Editing a nanobody against a bacterial phospholipase D-like protein

The starting design is a 126-residue nanobody that lays its CDR3 loop along a strand of its target, a bacterial phospholipase D-like domain-containing protein. All structures and binding effects described here are computed, and none is measured.

Target sequence: MSFETRRIFKSAVTSQNLIRELLQMMLLGELLAPGGERAWLVSPWISNVVLFDNRAGGFGSINPEWGSREIRLVEVLTDVMARGTALGIATSLDDHNDPLIDALTTAADEAGLTGKLCVVRRQHLHIKGLLLKRGLLTGSMNLTYNGLELNDEMVVYDTTPKTLAEARINFESYVGAAA

Starting nanobody: QVQLQESGGGLVQPGGSLRLSCAASGFTFSSDYMYWVRQAPEKGLEWVSTIKADGSKTYYKDSVKGRFTVSRDNAKNTLYLQMNSLKPEDAAQYYCAKGGDDIVYVYAPGAQFAYRGQGTQVTVSS

Here is the predicted structure of the unmutated complex.
Amino acid sequence: MSFETRRIFKSAVTSQNLIRELLQMMLLGELLAPGGERAWLVSPWISNVVLFDNRAGGFGSINPEWGSREIRLVEVLTDVMARGTALGIATSLDDHNDPLIDALTTAADEAGLTGKLCVVRRQHLHIKGLLLKRGLLTGSMNLTYNGLELNDEMVVYDTTPKTLAEARINFESYVGAAA
Amino acid sequence: QVQLQESGGGLVQPGGSLRLSCAASGFTFSSDYMYWVRQAPEKGLEWVSTIKADGSKTYYKDSVKGRFTVSRDNAKNTLYLQMNSLKPEDAAQYYCAKGGDDIVYVYAPGAQFAYRGQGTQVTVSS
């Protein structure tokens, strides 16, 4: 297996879909091979953004319950947990995050998944990362409409085991690495 | 300095009820999320419930939802846990908790809380 680190630049004048497609690939990979270590989504701001356009039904084999509609982040994360992957969310204290947190906790509560979800808010959070068992996405981008569509962004996608382990140590400290 | 004092534990039969209280001092109670956690013998700390600073949102672990109700009285600096339909698996030392200065938990399975009281024992016996 080869390990890699890739830097991906996005601007309003270049392909705007590269980061979205990478997020789709990462999350689809988790849906198809669930379980293992806790996934972490860390960002000062997170919105319940559209991740998959299933209005033409192209993703029906992934989740038949999605139907012919746009599929938003909360639904994808709920499915990740329902298939067996525990999930940690870390955001800032900014009120921007309240709708996402409310929607995700409501969905987790209704599905009986509260034991698979940790939600933490931190006053000085500046880190942005999506850590899955096979890869880490980091960089400048908040997981918001602006981050995905409008802002100039640079992200780093890394599959190097040492880098993933270091990120995991940092993110797991949010749930109380005992001292 | 932060002080948390739990009370209201005791012995109850399965299906019974208890109301726990936590008196808080040494911090601005009304500005902090508050938590109930519990620990059974030879087990780790288990998150039970979270309540937002103004009391407007509450969160529960799945196994206690519908049976336990967390509430707070910010004028009295007091946190409450009403426990109904108690089961043997609810038996534990119960702690009132808060997070550190810059961290707020919403759902907190596995979290270690920097500030806890001495706890109050809940025993459920047939």

Numbering runs sequentially along each chain, with no antibody scheme. In CDR3, Asp102, Val104, Val106 and Tyr107 pair their backbones with the target's Gln123, Arg121 and Val119, while the nanobody's Tyr105 and Gln112 reach a helix end at the target's Tyr174 and Val175. Outside the loop, the nanobody's Lys57 and Lys65 form salt bridges with the target's Asp102 and Asp109, and framework Asp62 hydrogen bonds to the target's Thr114.

V104A makes no clear difference to predicted complex formation, so the start remains the working design. Alanine gives up valine's contact with the target's Leu93 but keeps the backbone hydrogen bond to Arg121, suggesting that the side-chain contact adds little.

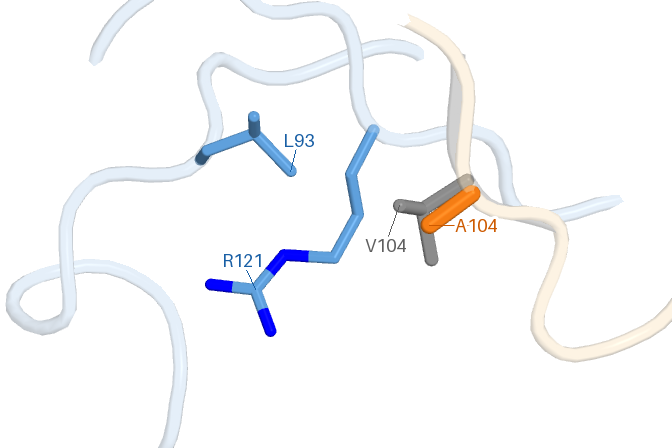
V104A, with the old side chain in gray, the new one in orange, and the target's Leu93 and Arg121 in blue. Here and below, any dashes link polar atoms that lie close in one sampled model; some don't hold up in repeat predictions, and the text doesn't count them.

For the I103T variant, predicted binding strength grows, and the edit joins the working design. Isoleucine at this CDR3 position simply rests against the target's Arg122, whereas threonine hydrogen bonds to it. A small hydroxyl-bearing side chain probably suits that charged neighbour better than a hydrocarbon does.

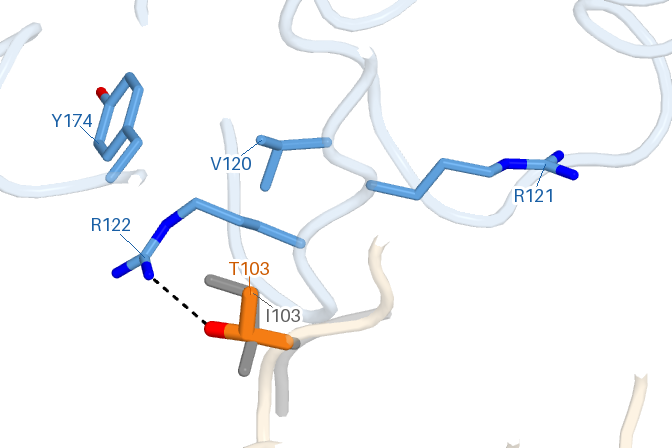
I103T beside the target's Val120, Arg121, Arg122 and Tyr174.

The Q112P form is predicted to perform far worse than the working design. Glutamine makes a backbone hydrogen bond with the target's Val175 and lies against Gly176. Proline, which has no backbone NH and restricts the chain's shape, only grazes this region. The nanobody's Tyr105 also loses its bond to the target's Tyr174, so the disturbance appears to spread through the loop.

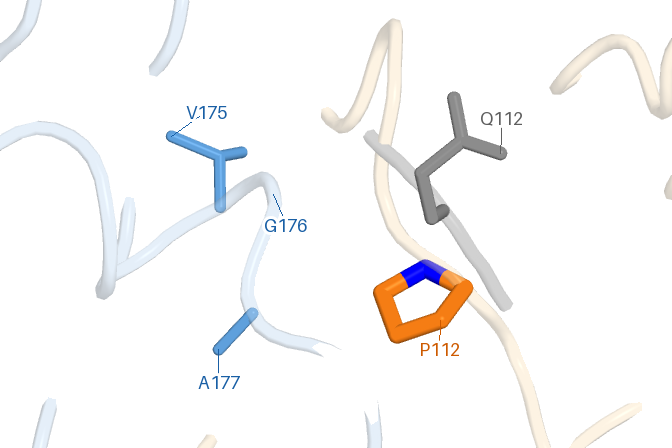
Q112P beside the target's Val175, Gly176 and Ala177.

With D102Y, interaction with the target is expected to be disfavoured. In the working design at this stage, the nanobody's Asp102 has a salt bridge to the target's Arg122. Tyrosine keeps the backbone bond to Gln123 and leans on Gln123 and His124, but gives up the charge pairing. Either the lost charge or the added bulk could be responsible.

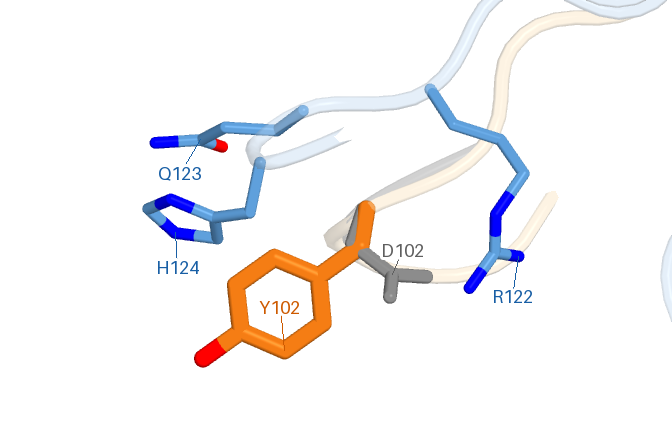
D102Y beside the target's Arg122, Gln123 and His124.

The Y107W variant is modelled as a far weaker binder than the working design. Tyrosine nestles against the target's Thr105, Thr114 and Leu117 and hydrogen bonds to the Thr105 backbone. Tryptophan keeps those neighbours, adds contact with Val119 and bonds to the Thr114 backbone instead. Meanwhile, framework Asp62 loses part of its hold on the target's Gly112 and Thr114, which suggests that the larger ring disrupts the adjoining patch.

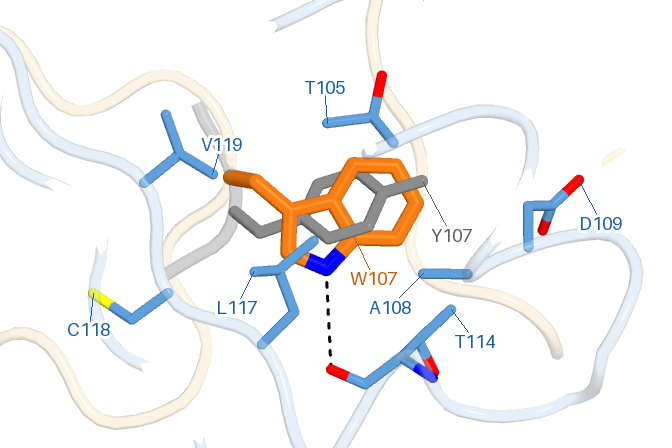
Y107W among the target's Thr105, Thr114, Leu117 and Val119.

Y105R is a large predicted setback. The nanobody's tyrosine lies on the target's Val120 and hydrogen bonds to the Tyr174 backbone. Arginine trades both for contacts with Val175, and the nanobody's Asp62 and Pro109 lose contacts too. A flexible, charged chain seems a poor substitute for a ring on this hydrophobic spot.

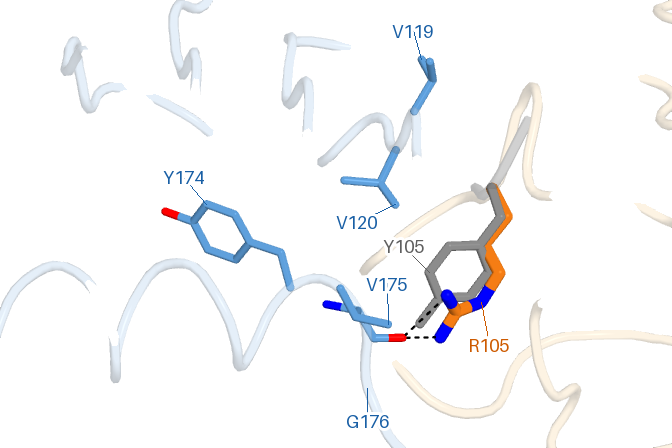
Y105R beside the target's Val120, Tyr174 and Val175.

G110W brings a gain in predicted complex formation and is carried forward. Glycine at this CDR3 position hardly reaches the target's Val175. Tryptophan spreads across the target's Arg38, Ala86, Leu87, Lys116, Leu117, Cys118 and Val175. Its broad ring probably helps by burying surface that glycine leaves uncovered.

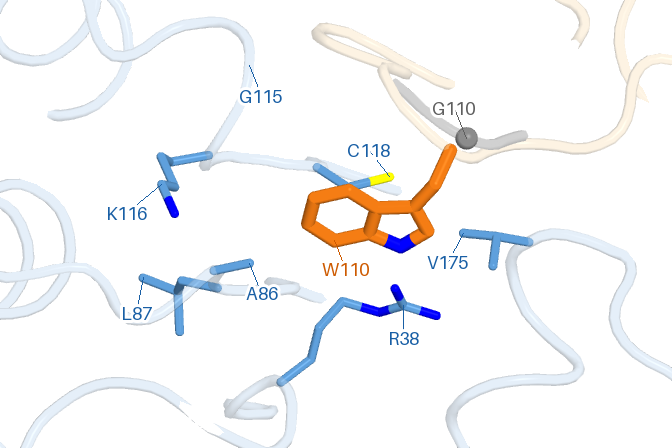
G110W among the target's Arg38, Ala86, Leu87, Lys116, Cys118 and Val175.

For the V106I variant, computed binding strength rises, and isoleucine enters the working design. Both residues make a backbone hydrogen bond with the target's Val119 and sit against it. The extra carbon may fill the space more snugly, but the unchanged contacts do not explain the gain.

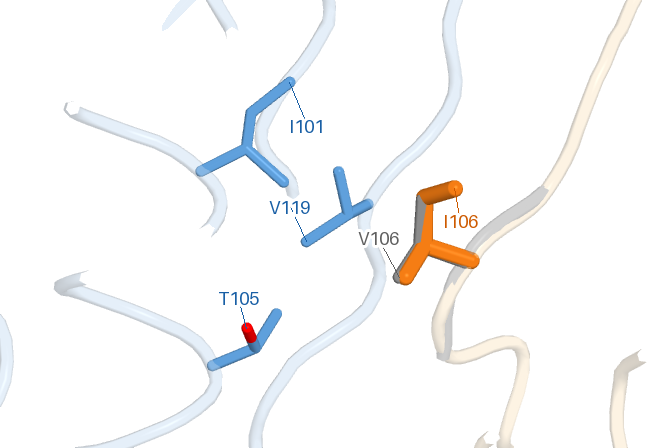
V106I beside the target's Ile101, Thr105 and Val119.

The Y107L form is predicted to perform on a par with the working design, which keeps its tyrosine. Leucine loses the hydrogen bond to the target's Thr105 backbone but still touches Thr105, Thr114 and Leu117. Hydrophobic filling may therefore matter more than the hydroxyl, although new contacts from the nanobody's Lys65 and Ile106 could be compensating.

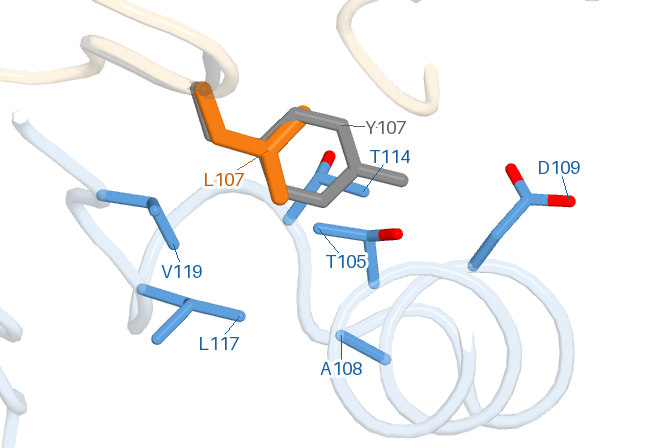
Y107L among the target's Thr105, Thr114, Leu117 and Val119.

With D102E, the modelled interaction is disfavoured. By now the nanobody's Asp102 shows only its backbone bond to the target's Gln123. Glutamate keeps that bond, leans on Gln123 and adds a hydrogen bond to His124, so the contacts alone do not explain the loss. Since tyrosine also reaches these residues and also fares worse, a short side chain may simply fit better.

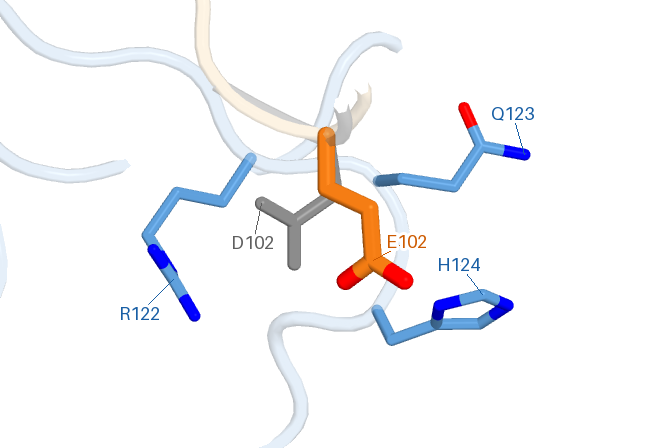
D102E beside the target's Arg122, Gln123 and His124.

The W110M variant is predicted to be a far weaker binder than the working design. Tryptophan's broad footprint shrinks to glancing contact with the target's Arg38 and Val175. Methionine is hydrophobic too, so the size and flatness of the ring are probably what this patch rewards.

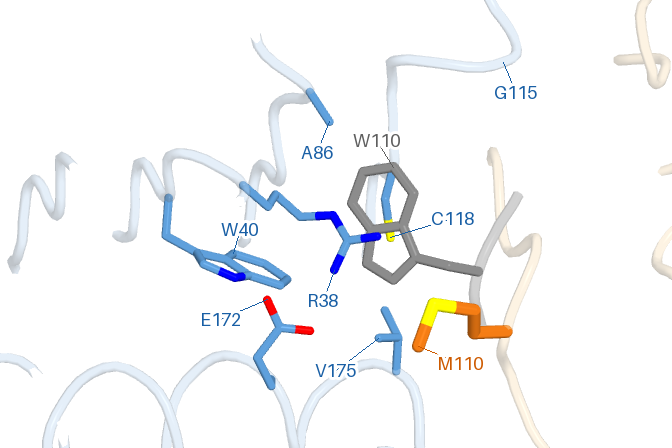
W110M among the target's Arg38, Trp40, Ala86, Cys118 and Val175.

Y107A comes out as a large computed setback. Alanine keeps the backbone bond to the target's Val119 but loses tyrosine's contacts with Thr105, Thr114 and Leu117. New contacts from the nanobody's Tyr59 and Ile106 do not make up the difference. Set beside leucine, this points to a cost for leaving the space empty.

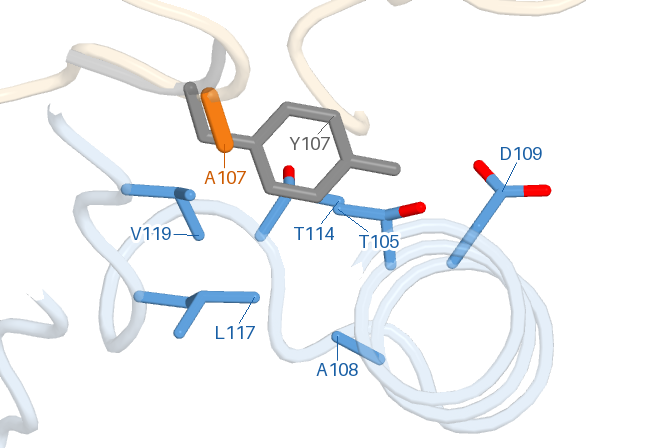
Y107A among the target's Thr105, Thr114, Leu117 and Val119.

A111P causes a large loss in predicted complex formation. This CDR3 alanine rests on the target's Val175, while proline finds no lasting contact. The nanobody also shifts on the target, and its Lys57 loses the salt bridge to the target's Asp102 as other contacts form. Proline's rigid backbone likely forces a less suitable loop shape.

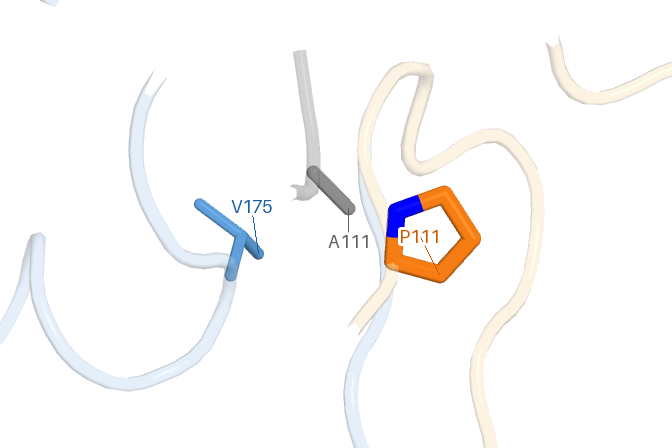
A111P beside the target's Val175.

For the Y107S variant, predicted binding strength shrinks. Serine keeps the backbone pairing with the target's Val119 but, like alanine, gives up the contacts with Thr105, Thr114 and the Leu117 side chain. It does hydrogen bond to the Leu117 backbone, which may be why its loss is milder than alanine's.

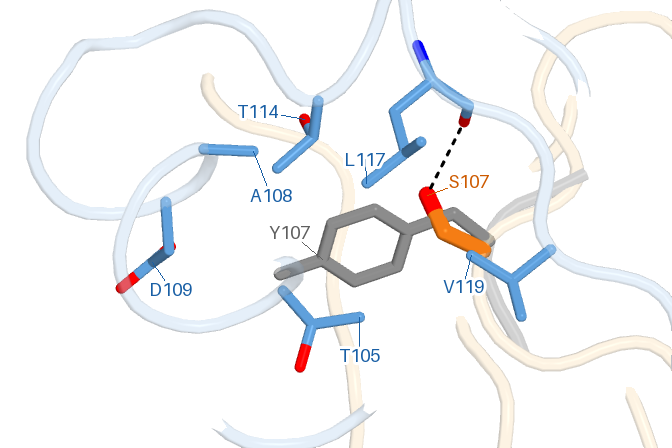
Y107S among the target's Thr105, Thr114, Leu117 and Val119.

The Q112M form is expected to perform far worse than the working design. The backbone bond to the target's Val175 disappears, methionine only brushes Val175 and Gly176, and framework Asp62 loses contacts as well. Unlike proline, methionine has an ordinary backbone, so glutamine's side chain may help position this end of the loop.

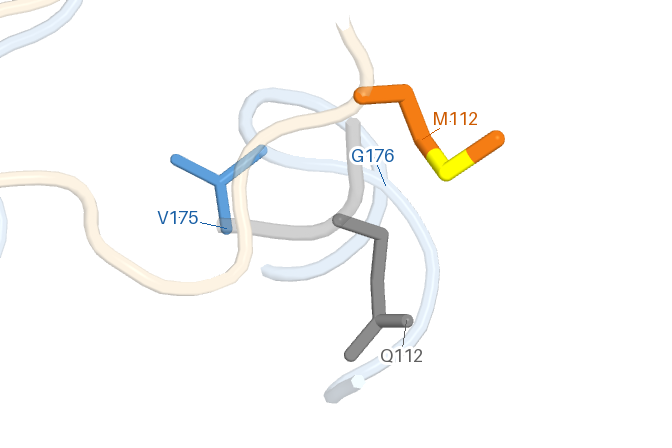
Q112M beside the target's Val175 and Gly176.

V104T is a neutral change in the predictions, and valine stays. Like alanine, threonine loses contact with the target's Leu93 while preserving the backbone bond to Arg121. This position again seems to work mainly through its backbone.

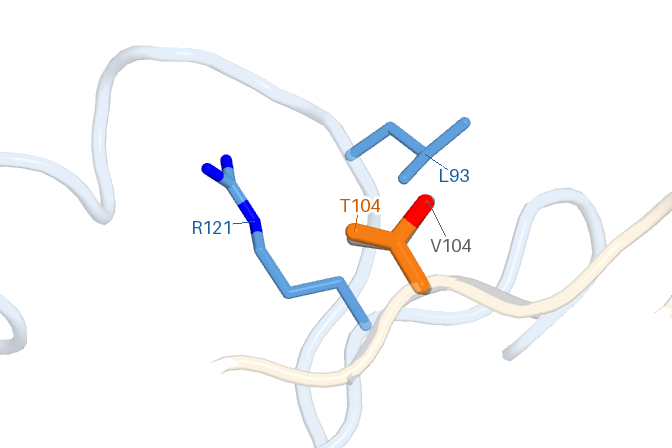
V104T beside the target's Leu93 and Arg121.

The best design overall is I103T+V106I+G110W. It is predicted to bind far better than the start, and its interface is modelled with confidence.

Final nanobody: QVQLQESGGGLVQPGGSLRLSCAASGFTFSSDYMYWVRQAPEKGLEWVSTIKADGSKTYYKDSVKGRFTVSRDNAKNTLYLQMNSLKPEDAAQYYCAKGGDDTVYIYAPWAQFAYRGQGTQVTVSS

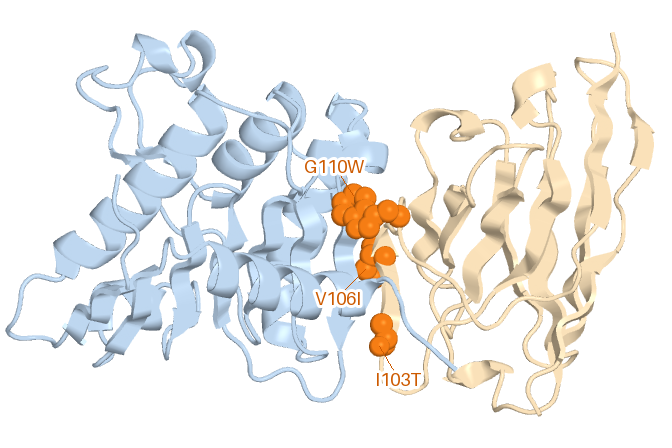
The final complex, with the target in pale blue, the nanobody in pale orange and the side chains of I103T+V106I+G110W as orange spheres.

For this target, the predictions favour a CDR3 that pairs its backbone with the stretch from Val119 to Gln123, supported by the nanobody's Lys57, Asp62 and Lys65. Along that CDR3 segment, they prefer a short aspartate at 102, a threonine at 103 that can hydrogen bond to the target's Arg122, tyrosine over arginine at 105, and isoleucine over valine at 106. Position 104 tolerates alanine and threonine. Position 107 needs a hydrophobic side chain of fitting size, tyrosine or leucine, with tryptophan apparently too large and alanine or serine too small.

Further along the loop, the predictions favour a broad tryptophan at 110, followed by Ala111 and Gln112 against the target's Val175. They argue against proline at 111 or 112, methionine at 110 or 112, and longer side chains at 102, even where these add contacts.